# Mutating a minibinder against a Pumilibacter HPr protein

The target was an HPr family phosphocarrier protein from Pumilibacter.

Target sequence: MVFKETAVGRVFTHTDAQQIVGRCMRYDSEITFEMGTKKINGKSLMGVISMALKSDDVVTVIAKGDDQEDALAAAVKMLSAKHPE

Starting minibinder: MSEQIQHLEALIRFVQDPIEAGKAALIDAILANLQRHFLNDLKNMVKEDLSPAMKRVLRKFIREFEKRPGRNAQDFLDKLKYLAAKLIKAEAQ

Here is the predicted structure of the unmutated complex.
């Protein structure tokens, strides 16, 4: 498996939560977001909403699977982006 | 209270807050996609380590929700609150 710690780039809106979940679902790998004691499935909309992501929150992304490096890079890029893509 | 119920309550606030602010249209605009992701989350939740009583509640709700999803933001919120109440009751058993 692979992992990387990143700072969240902005406050995530209703649309942002759907976009990150939708992107994570494109990968076969399991994707986990850890923040403090929370471990959230990156493919779970209710889970991602529950994180209430905002600027400078520190999140560890964990990816495990055949496409784990691509999955990790995509999730980190989306979490750290200062602007919606 | 289980993690699953806490996540459902987070979704309830996510939907309820815009409605209470007079901005239900924000939820209405994304309602179809929101409900599709919600249903996917419920189907995965049934596979988790939950009590048999909670799984029975989820399976029944999923069947009913697939037939009659929320028509608008308020209707969806009402269904979410109903599910949460049933799951809380089932967890206590």
């Amino acid at each position: 498996m692979v992992f990387k710690e990143t700072a969240v780039g902005r406050v995530f809106t209703h649309t942002d939560a759907q976009q990150i979940v939708g992107r994570c679902m494109r990968y076969d790998s399991e994707i986990t977001f850890e923040m403090g004691t929370k471990k959230i499935n990156g493919k779970s909309l209710m889970g991602v909403i529950s994180m209430a992501l905002k600027s400078d929150d520190v999140v560890t992304v964990i990816a495990k699977g055949d496409d784990q490096e691509d999955a990790l890079a995509a999730a980190v890029k989306m979490l750290s982006a200062k602007h919606p893509e | 209270m289980s993690e699953q119920i806490q996540h459902l309550e987070a979704l309830i606030r996510f939907v309820q807050d815009p409605i209470e602010a007079g901005k239900a249209a924000l939820i209405d605009a994304i309602l179809a996609n929101l409900q599709r992701h919600f249903l996917n989350d419920l189907k995965n939740m049934v596979k988790e380590d939950l009590s048999p009583a909670m799984k029975r509640v989820l399976r029944k709700f999923i069947r009913e929700f697939e037939k009659r999803p929320g028509r608008n933001a308020q209707d969806f919120l009402d269904k979410l609150k109903y599910l949460a109440a049933k799951l809380i009751k089932a967890e206590a058993q």

All structures and outcomes here are model predictions, and experiments might show different effects on binding.

## Helices 1 and 2, around target H14 and M46

The first variant carried F14M. In binder helix 1, F14 lay against target H14 and I49 and made a backbone hydrogen bond to H14. The variant ranked lower than the starting design, and the model could not place it confidently on the target. This version of the interface may have depended on the rigid aromatic ring.

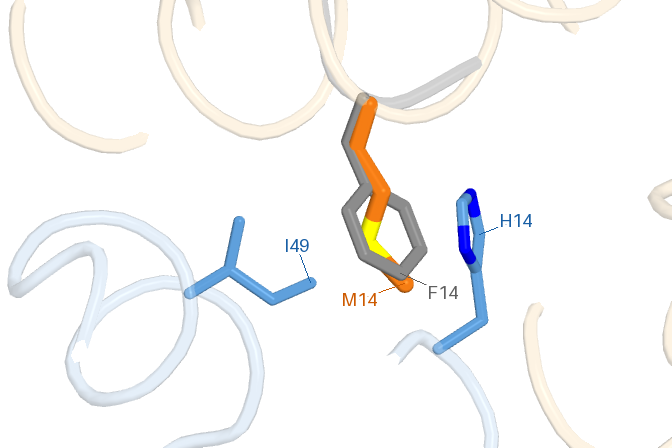
F14M laid onto the earlier pose beside target H14 and I49, with the old side chain gray, the new one orange and target residues blue. Throughout, dashed lines are the polar contacts of just the one model drawn; a bond that most other predictions lack is treated as absent in the text.

L26E put a charge in helix 2, at a leucine with no consistent target contact. Computed binding went down, and no reliable pose emerged. The contacts did not explain the loss.

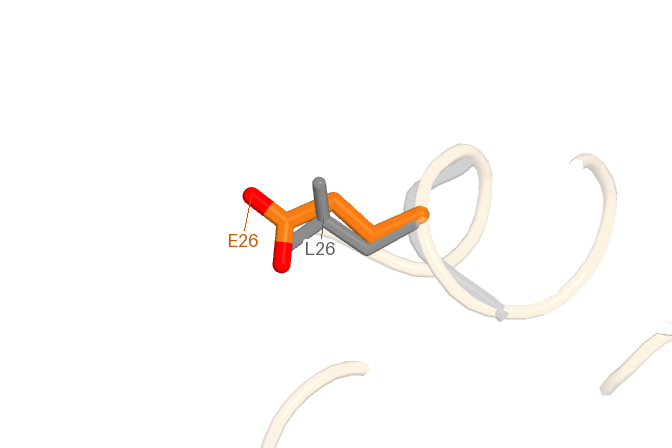
L26E laid onto the earlier pose, with no target residue close enough to draw.

L8F enlarged a helix 1 leucine that only grazed target M46. The mutation was predicted to be strongly deleterious. The binder's placement became uncertain, perhaps because the ring needed more room than was available.

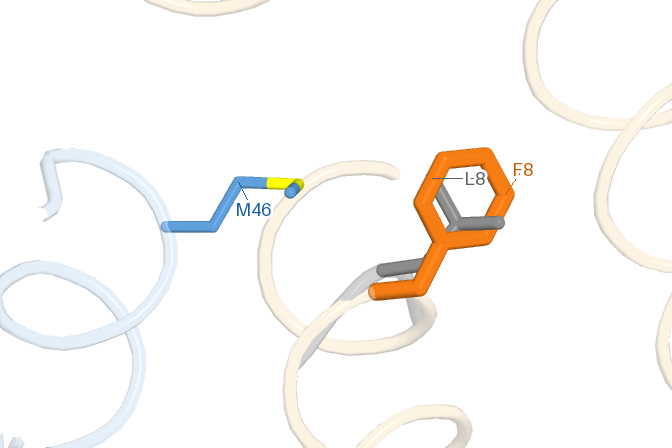
L8F laid onto the earlier pose, near target M46.

I30M and D41N came together in helix 2. I30 rested on target H14, while D41 sat against target S44, L45 and M46 and hydrogen-bonded to the backbone of the latter two. The pair ranked far lower and gave no dependable pose. This variant alone could not show which mutation was responsible.

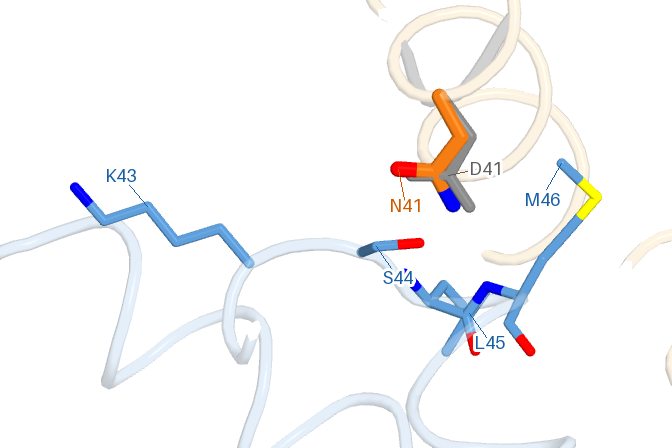
D41N laid onto the earlier pose, with target K43, S44, L45 and M46.

Another pair, F14Q and N40F, replaced the ring that met target H14 and I49 and an asparagine that brushed target M25 and K43. By the model, this variant was much less likely to bind, and its position was unresolved. Either a polar group at a greasy contact or new bulk at the rim could have been the cause.

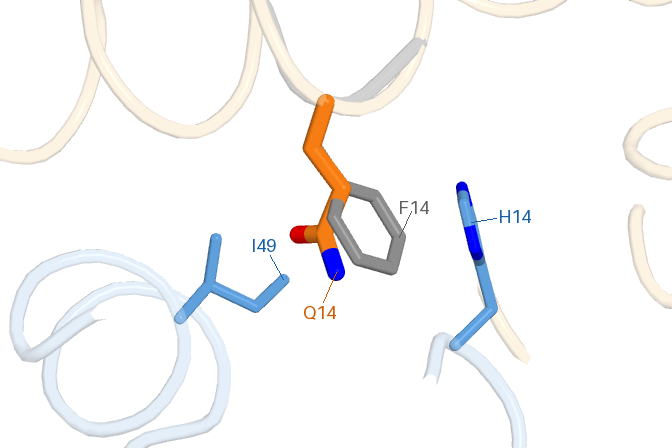
F14Q laid onto the earlier pose, with target H14 and I49.

I27L rearranged the branching of a helix 2 side chain in faint contact with target H14. Computed binding fell sharply, with no trustworthy pose. So light a contact hardly accounted for this, though isoleucine's shape may have mattered to the binder's own packing. The starting sequence was still the working design.

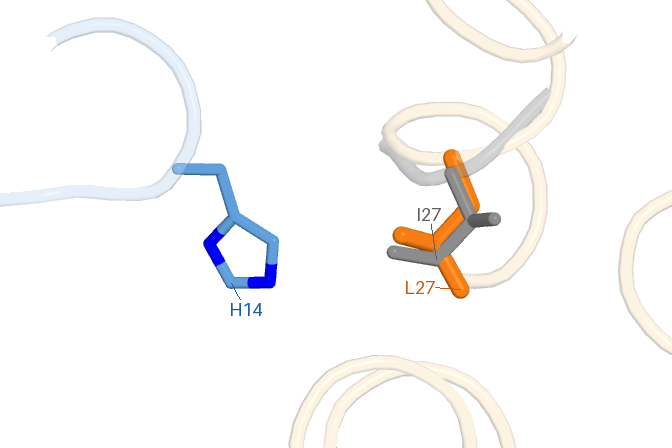
I27L laid onto the earlier pose, beside target H14.

## Binder contacts from target S50 to Q18

H7Q and I30T changed both helices at once. H7 lay across target M46, G47 and S50, and I30 leaned on target H14. This variant ranked far higher and became the working design.

Q7 kept the contact with M46, while T30 formed a hydrogen bond to target Q18. Elsewhere, binder F14 reached target T13, binder L34 met Q18, and binder H37 met target V21. Threonine branches like isoleucine but carries a hydroxyl, which suits a glutamine partner and may have helped settle helix 2. Neither mutation was tested alone, so the credit belonged to the pair.

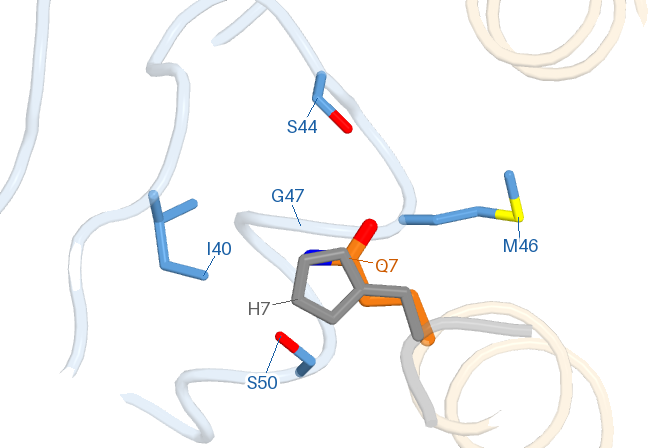
H7Q with target I40, S44, M46, G47 and S50.

I27Q made position 27 polar, where isoleucine now sat against target H14. It was predicted to be highly deleterious. Q27 held no lasting target contact, and both the T30 hydrogen bond to Q18 and the H37 contact with V21 disappeared. Since leucine had also fared badly here, isoleucine's particular shape probably helped position helix 2.

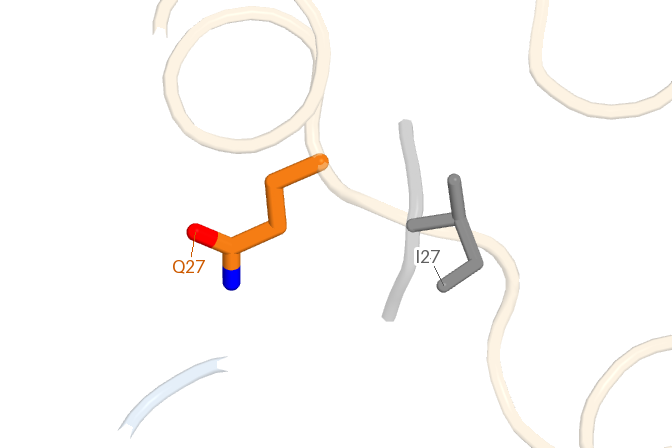
I27Q, with the old binder laid onto the new pose and no target residue near enough to draw.

## The patch around target L45 and M46

L42W placed a large ring in helix 2, where leucine just reached target M46. The variant ranked well below the working design. W42 did settle against M46, and binder F38 gained target L45 and I49. However, binder L8 lost M46, F14 lost T13 and I27 lost H14. The extra bulk seemed to shift the binder, improving local packing at the expense of the rest of the interface.

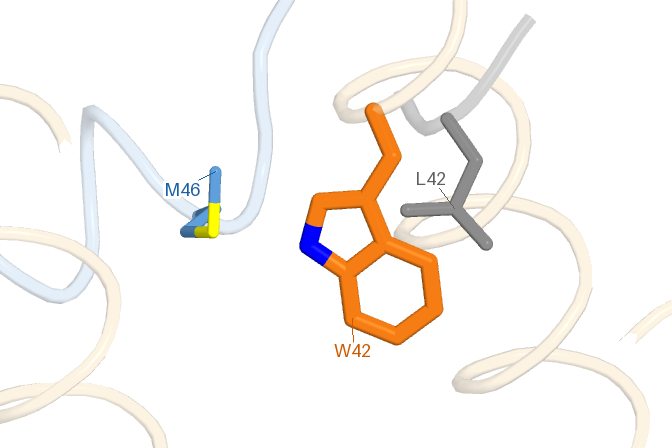
L42W beside target M46.

D41N was then tried alone, at the aspartate that covered target S44, L45 and M46 and bonded to the backbone there. Computed binding dropped steeply, and the model found no convincing pose. Those target residues lie where a loop enters a helix, a place where exposed backbone NH groups favor a negative partner. Asparagine is nearly the same size but neutral, so the carboxylate was probably what mattered.

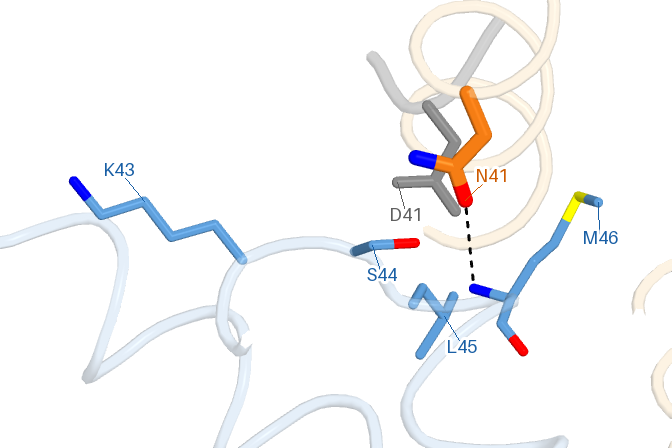
D41N with target K43, S44, L45 and M46.

## The interface rim and target V21

A10I and L26F enlarged an alanine resting on target S50 and a leucine skimming target H14. The model judged the pair much less likely to bind. I10 still met S50 and F26 still only skimmed H14, while binder L8 lost target M46. Added bulk bought no new partners and may have nudged helix 1, though the two effects could not be separated.

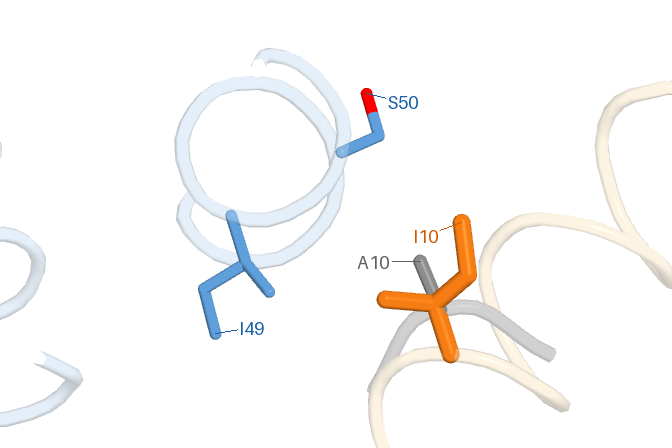
A10I with target I49 and S50.

H37L swapped out a helix 2 histidine that lay on target V21 and L45. The mutation was predicted to be beneficial and joined H7Q and I30T in the working design. L37 kept both contacts and added target Q18. Valine and leucine offer a histidine's nitrogens no side-chain partner, so a nonpolar residue of similar reach likely suited the patch better.

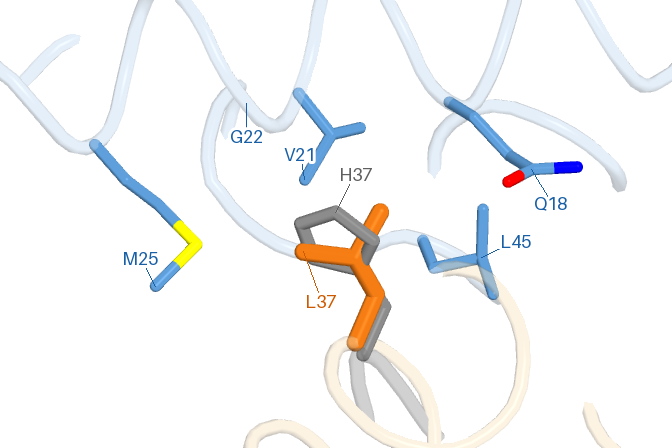
H37L with target Q18, V21, G22, M25 and L45.

## Helix 1 near target I49 and I40

F14M was tried again, now with F14 touching target T13, H14 and I49. Computed binding went up, and the working design took on the mutation. M14 had the same partners, so the contacts alone did not explain the gain. The same mutation had ranked lower in the starting design, which suggested that flexible methionine fitted only after other mutations had adjusted the interface.

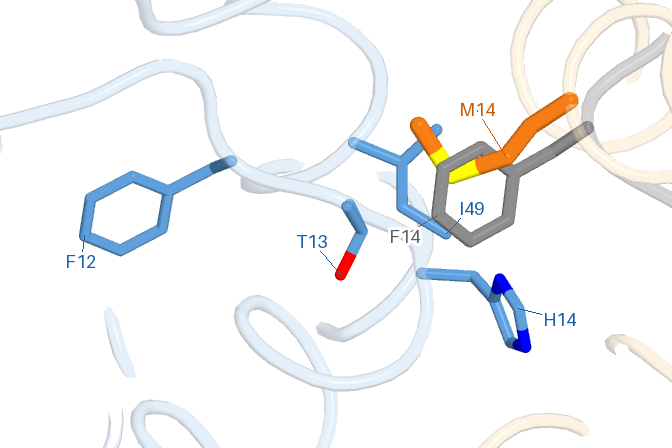
F14M with target F12, T13, H14 and I49.

E3G removed a side chain near the start of helix 1 that brushed target I40. It was predicted to be neutral and was not kept. G3 had no persistent target contact, suggesting that the glutamate had contributed little.

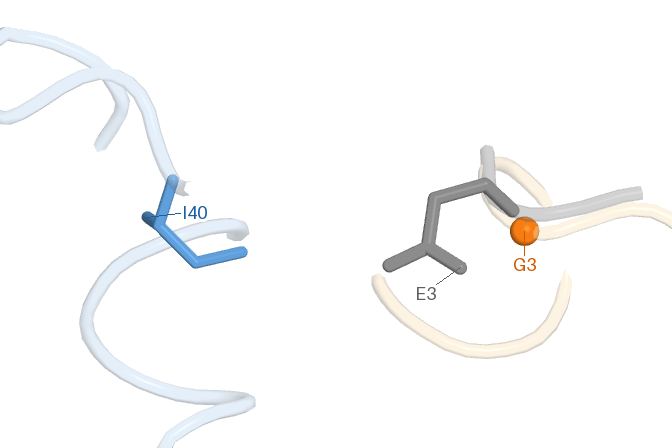
E3G near target I40.

## Helix 2 along target L45

D41F put an aromatic ring in place of the aspartate, which by now hydrogen-bonded to target S44 as well as the backbone of L45 and M46. The variant ranked far lower and could not be placed with confidence. Phenylalanine cannot make those bonds. As with asparagine, the result pointed to a need for a compact, charged acceptor.

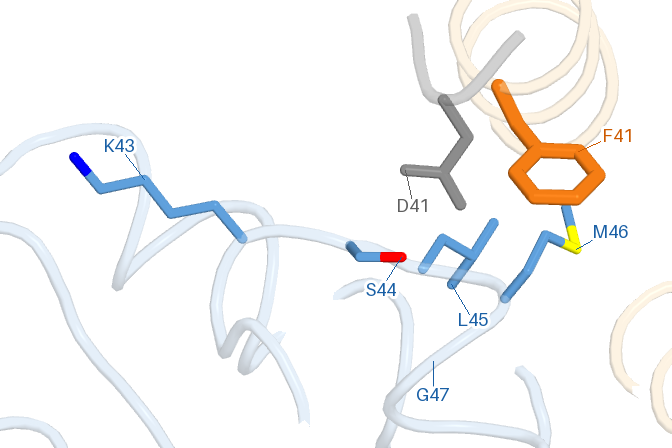
D41F with target K43, S44, L45, M46 and G47.

L37V shortened the leucine that spanned target Q18, V21 and L45. Predicted binding declined substantially, so L37 stayed. V37 retained V21 and L45 but no longer reached Q18. Being nonpolar was apparently not enough without leucine's length, and valine's weaker preference for helices may have added to the cost.

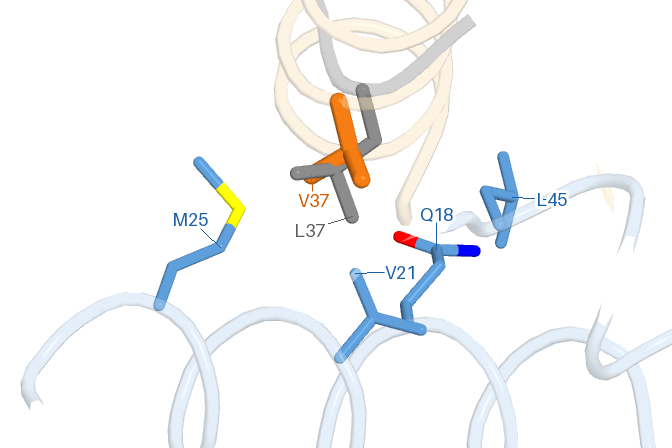
L37V with target Q18, V21, M25 and L45.

## The start of helix 1

E3Y put a large aromatic side chain where glutamate lightly touched target I40. The ranking was essentially unchanged, and E3 was retained. Y3 found no stable partner on the target. With glycine and tyrosine both neutral, this position appeared to lie outside the productive interface.

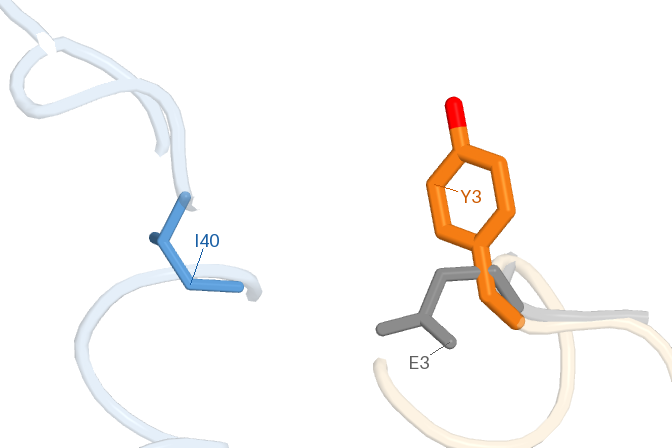
E3Y near target I40.

## What this target wants

The best design carried H7Q, F14M, I30T and H37L. It ranked far above the start, with a confidently predicted interface.

Final sequence: MSEQIQQLEALIRMVQDPIEAGKAALIDATLANLQRLFLNDLKNMVKEDLSPAMKRVLRKFIREFEKRPGRNAQDFLDKLKYLAAKLIKAEAQ

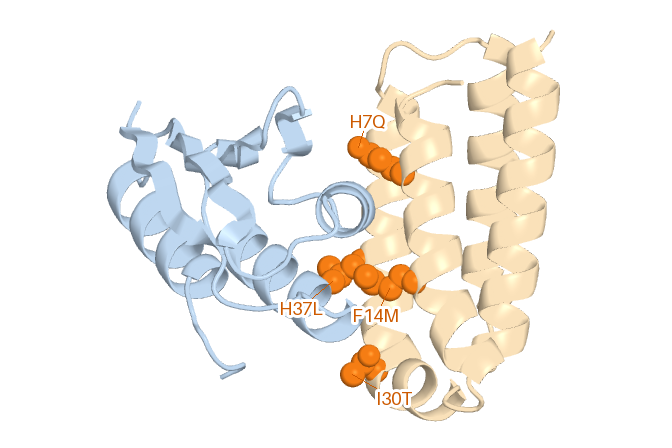
The final complex, with the target pale blue, the binder pale orange and the side chains that differ from the start as orange spheres.

The predictions favor an aspartate at binder position 41, hydrogen-bonding to target S44 and the backbone of L45 and M46. Around it, they favor nonpolar packing: binder L8, L11 and F38 on target M46, and a leucine at 37 long enough to span target Q18, V21 and L45.

Target Q18 takes polar partners, with modelled hydrogen bonds from binder T30, N33 and the backbone of L34. T30 was favored together with Q7, which lies on target M46 and G47. Near target H14, the model prefers isoleucine at binder position 27 and, once the other mutations are present, methionine at 14, which also covers target T13 and I49.

The predictions argue against neutralizing D41, shortening L37, putting leucine or glutamine at 27, charging position 26, or adding large rings at 8 or 42. Enlarging 10 and 26 together was also disfavored, whereas position 3 tolerated very different side chains. As F14M showed, a mutation's predicted effect can reverse when the surrounding interface changes.